The target is dimethyladenosine transferase from Blastocystis sp. subtype 4, possibly a single domain of it.

Target sequence: MIRLCFQRKNKTLAAIFKNKNVIEMLEENYQTFCSLNNKVPEDHDLKALVISVLEETGFADSRASKMSIEDFLTLLNAFLSKDIHFA

Starting binder: PDDNDDDLEEFLRRPFRLIDRGIEEYPGSGLAGELRDLRAELIALMAEFADEDDDDDDAEDEIFARAFVLAMRFVNLILRILEERRRASQ

Folding the sequences together gives this model.
């Protein structure tokens, strides 16, 4: 029952954002957001920005499988404030 | 046969019910289209998880990344539903 959560190797949010595919997807979404809103994309290290958001919200050590919907909402709002979009 | 599929399906059952309910309540909106896309992505993720080779650590990391992205997209749709409800009440 709870074993599946542990069988997922207890990945933290910090570990999820080490995944290159996640970072590439977020970079593509950022570029698309800027284009649609006539914004000049900032020359950021997106990974560093994501890490700063995780630290500001306190979710860097959280496990994705343990997060509530409220936790995801808090994190999503923080990402949106930095123009980082998941869609 | 792999018993682990049953536990993953149980974990995903609540999001599927919420997605289907949202589609029924807002069938003509852009939200219904996004909910259908999210549902299709969840089905594809379940199929990839069932086909996963345990020897491939990169495949497992990809599945975790997709699951996280789908969770964030689901939360984003909840926010948009709440916004539409607020507009409708005004």
């Amino acid at each position: 029952m709870i074993r599946l959560c542990f069988q997922r190797k207890n990945k933290t949010l910090a570990a999820i954002f080490k995944n290159k595919n996640v970072i590439e997807m977020l970079e593509e979404n950022y570029q698309t957001f800027c284009s649609l809103n006539n914004k000049v994309p900032e020359d950021h290290d997106l990974k560093a920005l994501v890490i700063s958001v995780l630290e500001e919200t306190g979710f860097a050590d959280s496990r994705a499988s343990k997060m509530s919907i409220e936790d995801f909402l808090t994190l999503l709002n923080a990402f949106l404030s930095k123009d980082i979009h998941f869609a | 046969p792999d018993d682990n599929d049953d536990d993953l399906e149980e974990f995903l059952r609540r999001p599927f019910r919420l997605i289907d309910r949202g589609i029924e309540e807002y069938p003509g909106s852009g939200l219904a289209g996004e909910l259908r896309d999210l549902r299709a992505e969840l089905i594809a993720l379940m199929a990839e998880f069932a086909d996963e080779d345990d020897d491939d650590d990169d495949a497992e990391d990809e599945i975790f990344a997709r699951a996280f992205v789908l969770a964030m997209r689901f939360v984003n749709l909840i926010l948009r539903i709440l916004e539409e409800r607020r507009r409708a009440s005004q």

All structures and outcomes here are computed, and none has been tested by experiment.

The first round is F64G, removing a ring on the binder's third helix that rests against the target's Arg8 and Lys11. Grafting it onto the starting design leaves the predicted grip about unchanged. Gly64 only grazes target Phe6, while binder Asp54 gains a salt bridge to target Arg8 and binder Glu60 loses one to Lys9. The ring seems dispensable, and the swap is not kept.

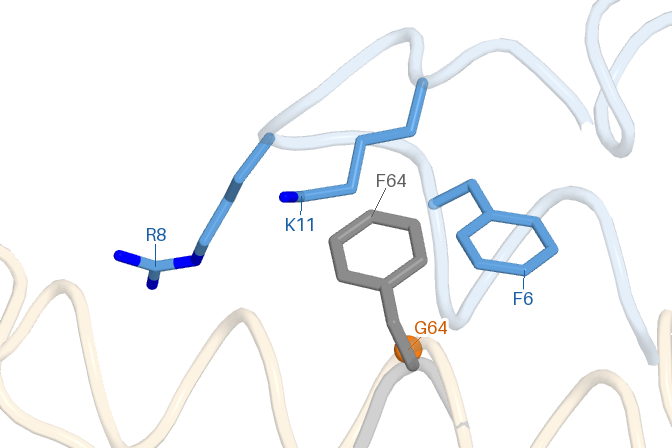
F64G beside target Phe6, Arg8 and Lys11, with the old side chain gray, the new one orange and target residues blue. Each close-up shows one of several predicted models, with close polar atoms joined by dashes; only those that persist from model to model count as bonds in the text.

A71M lengthens a small third-helix residue that touches target Phe72. In this variant, predicted recognition of the target improves, and it becomes the parent sequence, the best design so far on which later swaps are made. Met71 still meets Phe72, but the binder shifts and brings its Phe49 against target Cys5. A longer, flexible nonpolar side chain probably fills the space beside the aromatic ring better.

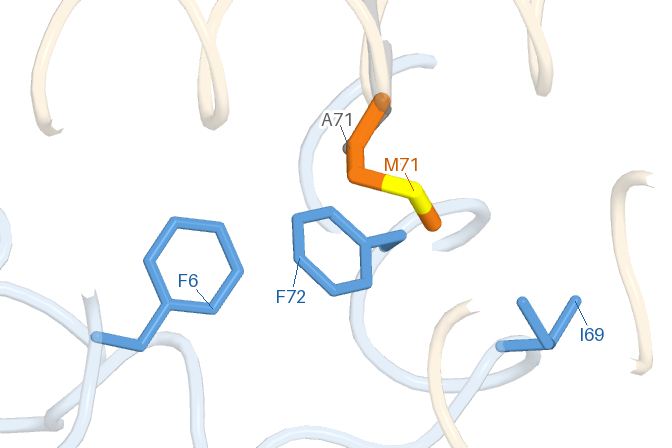
A71M with target Phe6, Ile69 and Phe72.

F64M replaces a ring that now touches target Cys5, Phe6, Lys11 and Ile16. The prediction is a probable wash, so the parent stays. Met64 retains only Phe6, again suggesting that the ring's contacts contribute little.

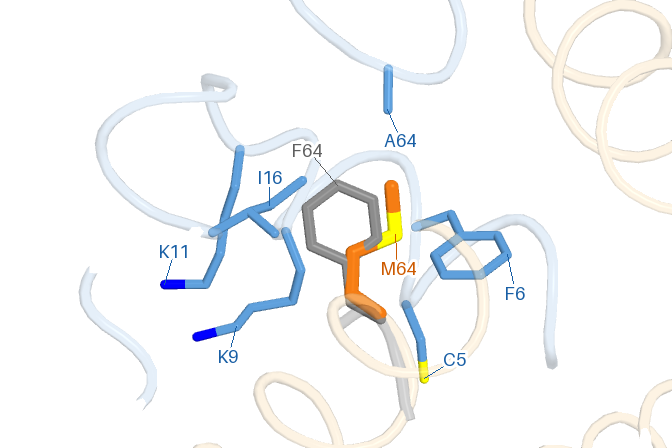
F64M among target Cys5, Phe6, Lys9, Lys11, Ile16 and Ala64.

D57Y+E60L removes two third-helix acids, both salt-bridged to target Lys9, with Glu60 also pairing with Arg8. Grafting the pair onto the parent sequence improves its predicted grip, and both carry forward. Tyr57 lies against target Gln7 and hydrogen-bonds to it, while Leu60 has no lasting partner. The binder also shifts: on its first helix, Phe11 reaches target Ala64 and Ser65, and Arg14 hydrogen-bonds to the backbone of target Met67. Recruiting this helix may explain the gain, though neither swap can be credited alone.

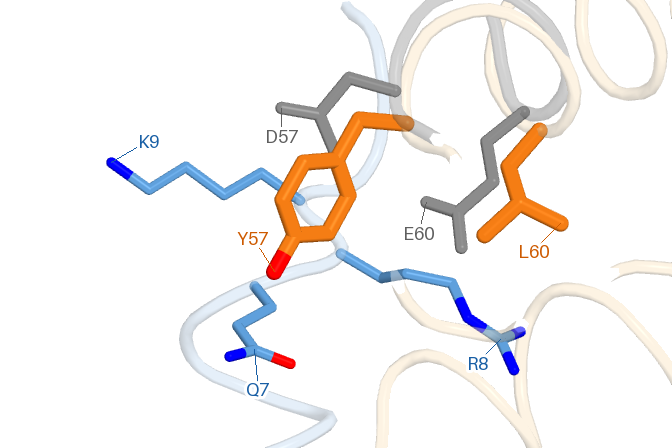
D57Y+E60L near target Gln7, Arg8 and Lys9.

D7T+D61Q neutralizes binder Asp7, which bonds to target Asn10 and Lys66, and binder Asp61, which pairs with target Lys11. Modelled recognition is about equal to the parent's, and neither swap stays. Thr7 touches target Asn10 and Ser65, and Gln61 hydrogen-bonds to Lys11. Neutral polar contacts apparently substitute for these salt bridges.

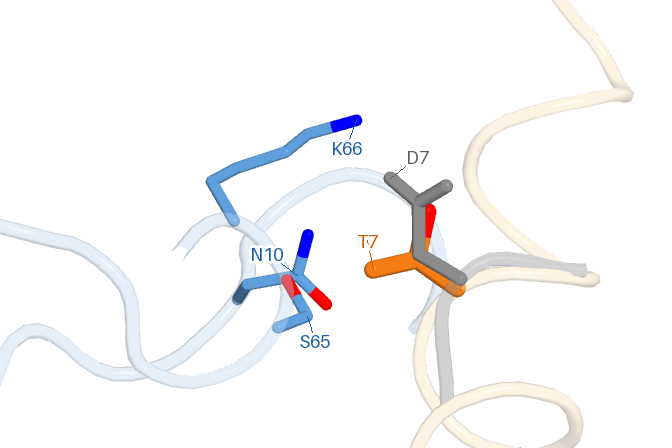
D7T with target Asn10, Ser65 and Lys66.

In N4D+D5S+D54P+A65T, binder Asn4 starts against target Lys9 and binder Ala65 against Asn19, while Asp5 and the loop residue Asp54 just brush target Arg8 and Leu4, respectively. The computed result is a probable wash, and the set is dropped. Thr65 keeps Asn19, Asp4 and Pro54 make only glancing contacts, and Ser5 makes none that lasts. Little is built here, and binder Glu62 loses its hydrogen bond to target Asn21.

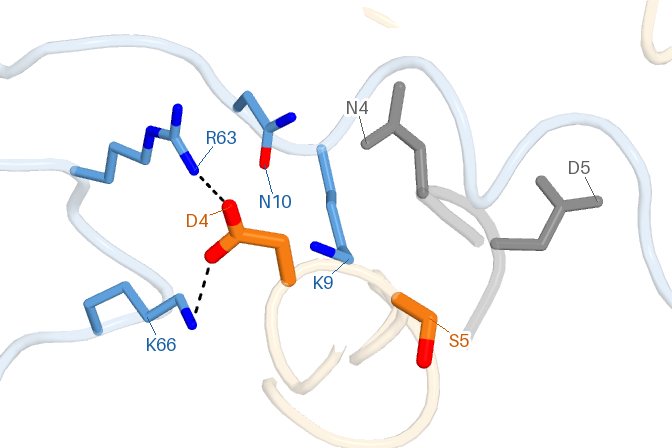
N4D+D5S near target Lys9, Asn10, Arg63 and Lys66, with the old binder overlaid on the new pose.

N4Q+Y57N alters the binder residues touching target Lys9 and Gln7, respectively. Adding it leaves the predicted grip much the same, and the parent stands. Gln4 settles against target Arg8, and Asn57 scarcely reaches Gln7, which suggests that the tyrosine's hydrogen bond is not essential.

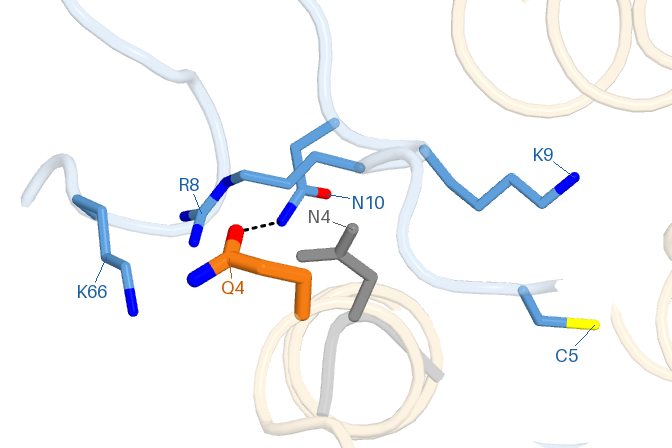
N4Q with target Cys5, Arg8, Lys9, Asn10 and Lys66.

N4A+L18H+Y57D changes those same two residues along with binder Leu18, a first-helix residue with no steady partner. Predicted recognition matches the parent's, so none is kept. None of the new side chains holds a target contact, further evidence that the earlier gain does not depend on Tyr57.

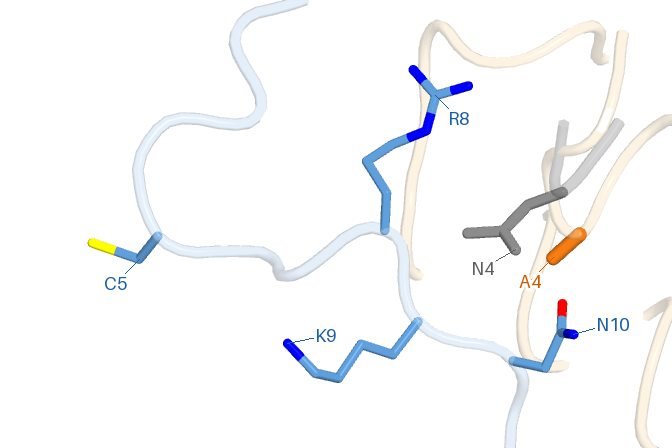
N4A with target Cys5, Arg8, Lys9 and Asn10.

F11W+R14Y changes binder Phe11, which touches target Ala64, Ser65 and Phe72, and binder Arg14, which bonds to the Met67 backbone. The model indicates a probable wash, and the parent is retained. In a shifted pose, Trp11 keeps Ala64 and Ser65, while Tyr14 leans on target Ile69. New nonpolar contact may offset the lost hydrogen bond.

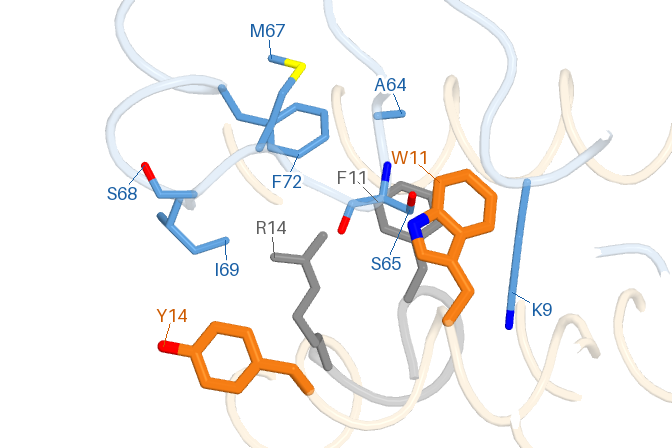
F11W+R14Y with target Lys9, Ala64, Ser65, Met67, Ser68, Ile69 and Phe72.

L79K puts a charge late in the third helix, where the leucine skims target Leu73, Leu76, Asn77 and Leu80. The predicted grip is essentially unchanged, and the swap is set aside. Lys79 hydrogen-bonds to Asn77 and lies along Leu80. This rim position probably lets the charged tip stay exposed to water.

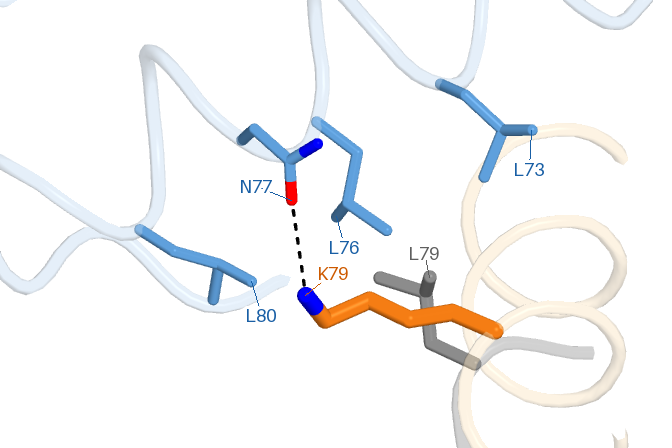
L79K with target Leu73, Leu76, Asn77 and Leu80.

P1S+E52T+R85L changes the binder's first residue, a loop residue and one near its C-terminus, none in steady contact with the target. Predicted recognition improves, and this becomes the parent sequence. Ser1 grazes target Cys5, the other two remain uninvolved, and binder Asp7 loses its salt bridge to target Lys66. The contacts do not explain the gain.

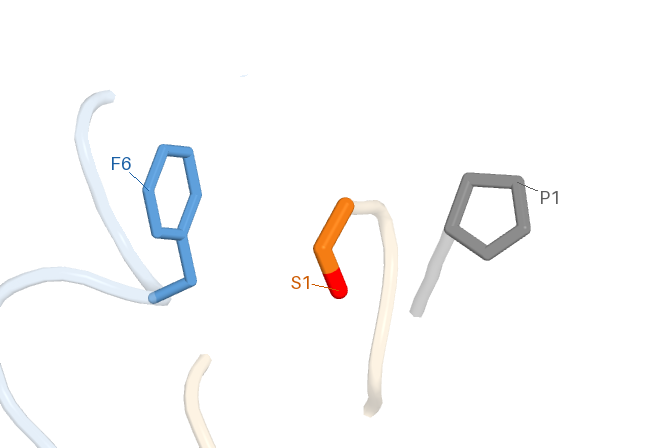
P1S with target Phe6.

D5T+E9D+R73W replaces binder Asp5, which brushes target Ser65, Glu9, which has no partner, and Arg73, which rests against target Phe86. The prediction is a probable impairment, and the set is rejected. Trp73 touches target Ala87 instead, Thr5 and Asp9 have no steady contacts, and the shifted binder loses a contact between its Leu18 and target Ile69. The bulky ring may fit poorly beside Phe86, but it is not tested alone.

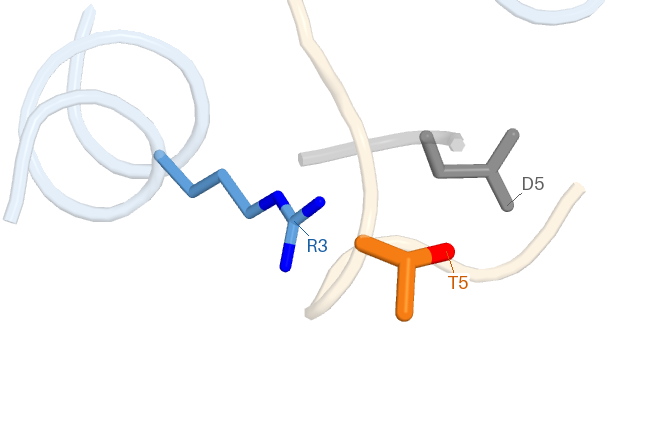
D5T near target Arg3, with the old binder overlaid on the new pose.

F64W+V75M enlarges binder Phe64, now against target Asn10, Ile16 and Ala64, and binder Val75, against target Phe72, Leu73 and Leu76. Grafting these on leaves the modelled grip about the same, and the parent stays. Trp64 meets target Asn10 and Ser65, while Met75 exchanges Leu76 for Ile69. The added bulk seems merely to redistribute contacts.

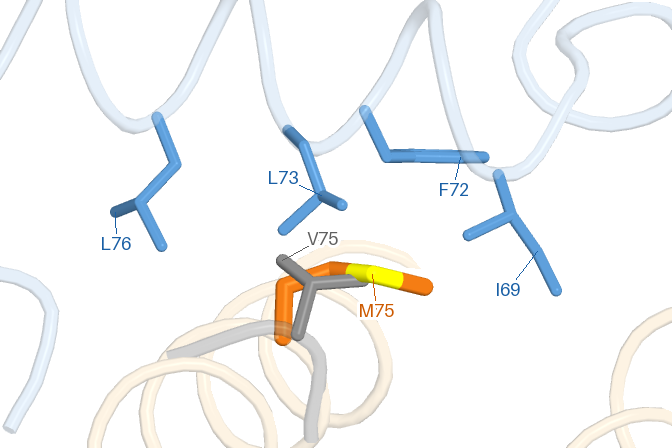
V75M with target Ile69, Phe72, Leu73 and Leu76.

F64M+A65T+L79K replaces the same ring, plus two binder residues in light contact: Ala65 with target Asn19 and Val22, and Leu79 with the stretch from Leu73 to Leu80. Predicted recognition equals the parent's, and the set is dropped. Met64 makes only faint contacts, Thr65 sits against Asn19 and Lys79 against Leu80. Each swap has appeared in a neutral round, and combining them seems to add nothing.

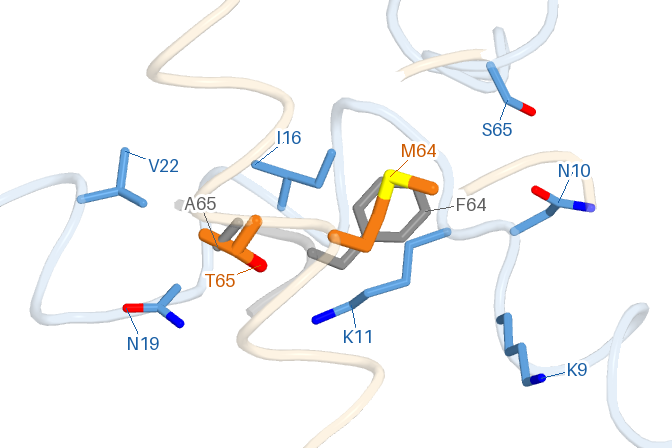
F64M+A65T with target Lys9, Asn10, Lys11, Ile16, Asn19, Val22 and Ser65.

L18H replaces a binder leucine that now touches target Ile69. The computed outcome is a probable wash, so leucine stays. His18 loses the contact, but binder Met71 picks up Ile69, perhaps compensating.

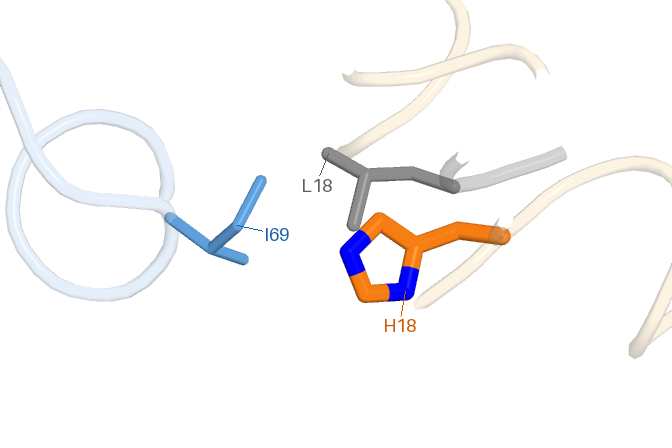
L18H with target Ile69.

D7E+D20N+Y57D changes binder Asp7, which grazes target Asn10, Asp20, which has no partner, and Tyr57, now against target Arg8. Adding the set strengthens the predicted grip, and all three carry forward. Glu7 forms a salt bridge with target Arg63 and a hydrogen bond with Ser65, the restored Asp57 pairs with target Arg3 and Arg8, and Asn20 stays uninvolved. Acids suit this basic surface, and glutamate's extra reach may matter, since Y57D was earlier part of a neutral set.

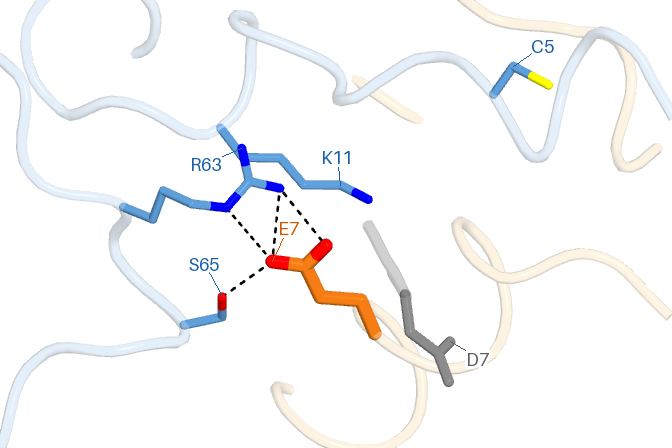
D7E with target Cys5, Lys11, Arg63 and Ser65.

N4A+G22A+A65T+A67G replaces binder Asn4, which touches target Arg8 and hydrogen-bonds to Lys11, and binder Ala65, against target Asn19. The binder's Gly22 and Ala67 have no steady partners. Predicted recognition improves, making this the parent sequence. Ala4 meets target Cys5, Thr65 keeps Asn19 and bonds to Lys11, and binder Phe68 gains target Ala64. The threonine hydroxyl may help, but both N4A and A65T have appeared in neutral sets, so any benefit probably depends on the surrounding swaps.

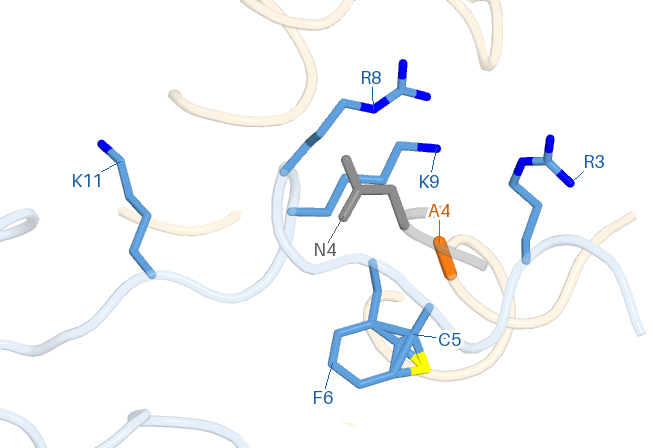
N4A with target Arg3, Cys5, Phe6, Arg8, Lys9 and Lys11.

D3E+A4D+E62D+M71K changes binder Asp3, which skims target Leu4, Ala4, against Cys5, Glu62, hydrogen-bonded to Asn19, and Met71, against Ile69 and Phe72. The prediction is a large impairment, and the set is rejected. Asp4 pairs with target Lys9, but Glu3 and Asp62 hold no contacts, Lys71 retains only Phe72, and binder Arg14 loses its bond to the Met67 backbone. A charge on that nonpolar patch is the likeliest cause, though M71K is not isolated.

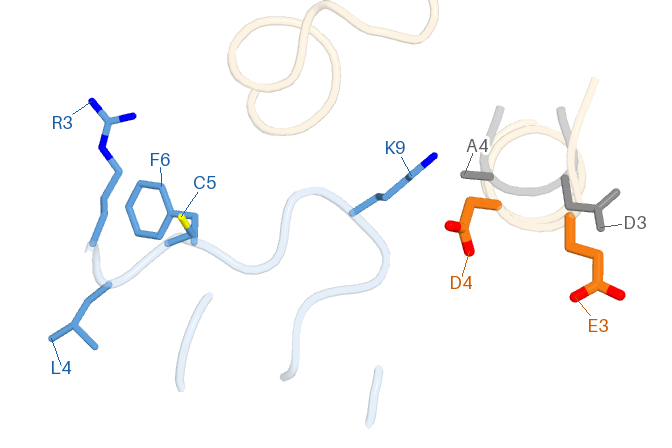
A4D+D3E with target Arg3, Leu4, Cys5, Phe6 and Lys9.

The best design overall is the parent left by N4A+G22A+A65T+A67G, predicted to bind far better than the start and with a confidently modelled interface.

Final binder: SDDADDELEEFLRRPFRLINRAIEEYPGSGLAGELRDLRAELIALMAEFADTDDDDDDALDEIFTRGFVLMMRFVNLILRILEELRRASQ

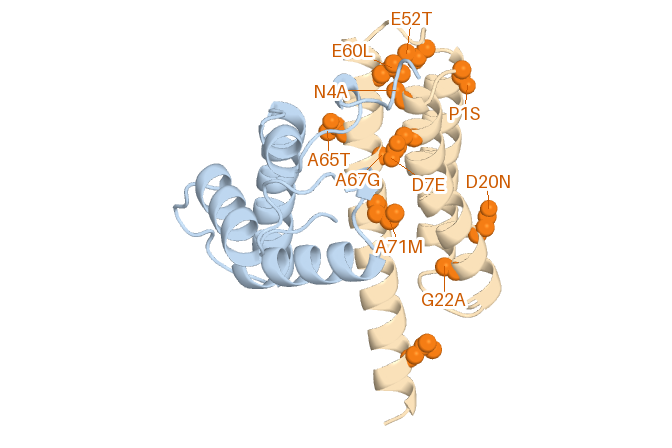
The final complex, with the target pale blue, the binder pale orange and side chains that differ from the start as orange spheres.

The predictions favor a nonpolar face on the binder's third helix. Its Phe68 nestles among target Leu13, Ile16, Phe17 and Phe72, while its Met72 and Val75 cover the area around target Phe72 and Leu76. Positions 68 and 72 are never varied, so their importance is inferred from contacts. The one gain traced to a single swap is methionine at binder position 71, which ends up beside target Ile69 and Phe72.

Around this core, the predictions favor acids at binder positions 7, 57 and 61, finally facing target Lys66, Arg8 and Lys11, although individual salt bridges appear replaceable. The binder's Glu62 and Thr65 supply hydrogen bonds to target Asn19 and Lys11, and its Phe11 and Arg14 hold the first helix against target Ala64, Ser65 and Met67. Binder positions 18, 64 and 79 tolerate quite different side chains. The swaps most worth avoiding, each seen only within a set predicted to weaken binding, are a charge at binder position 71, a shorter acid at 62 and a bulky ring at 73.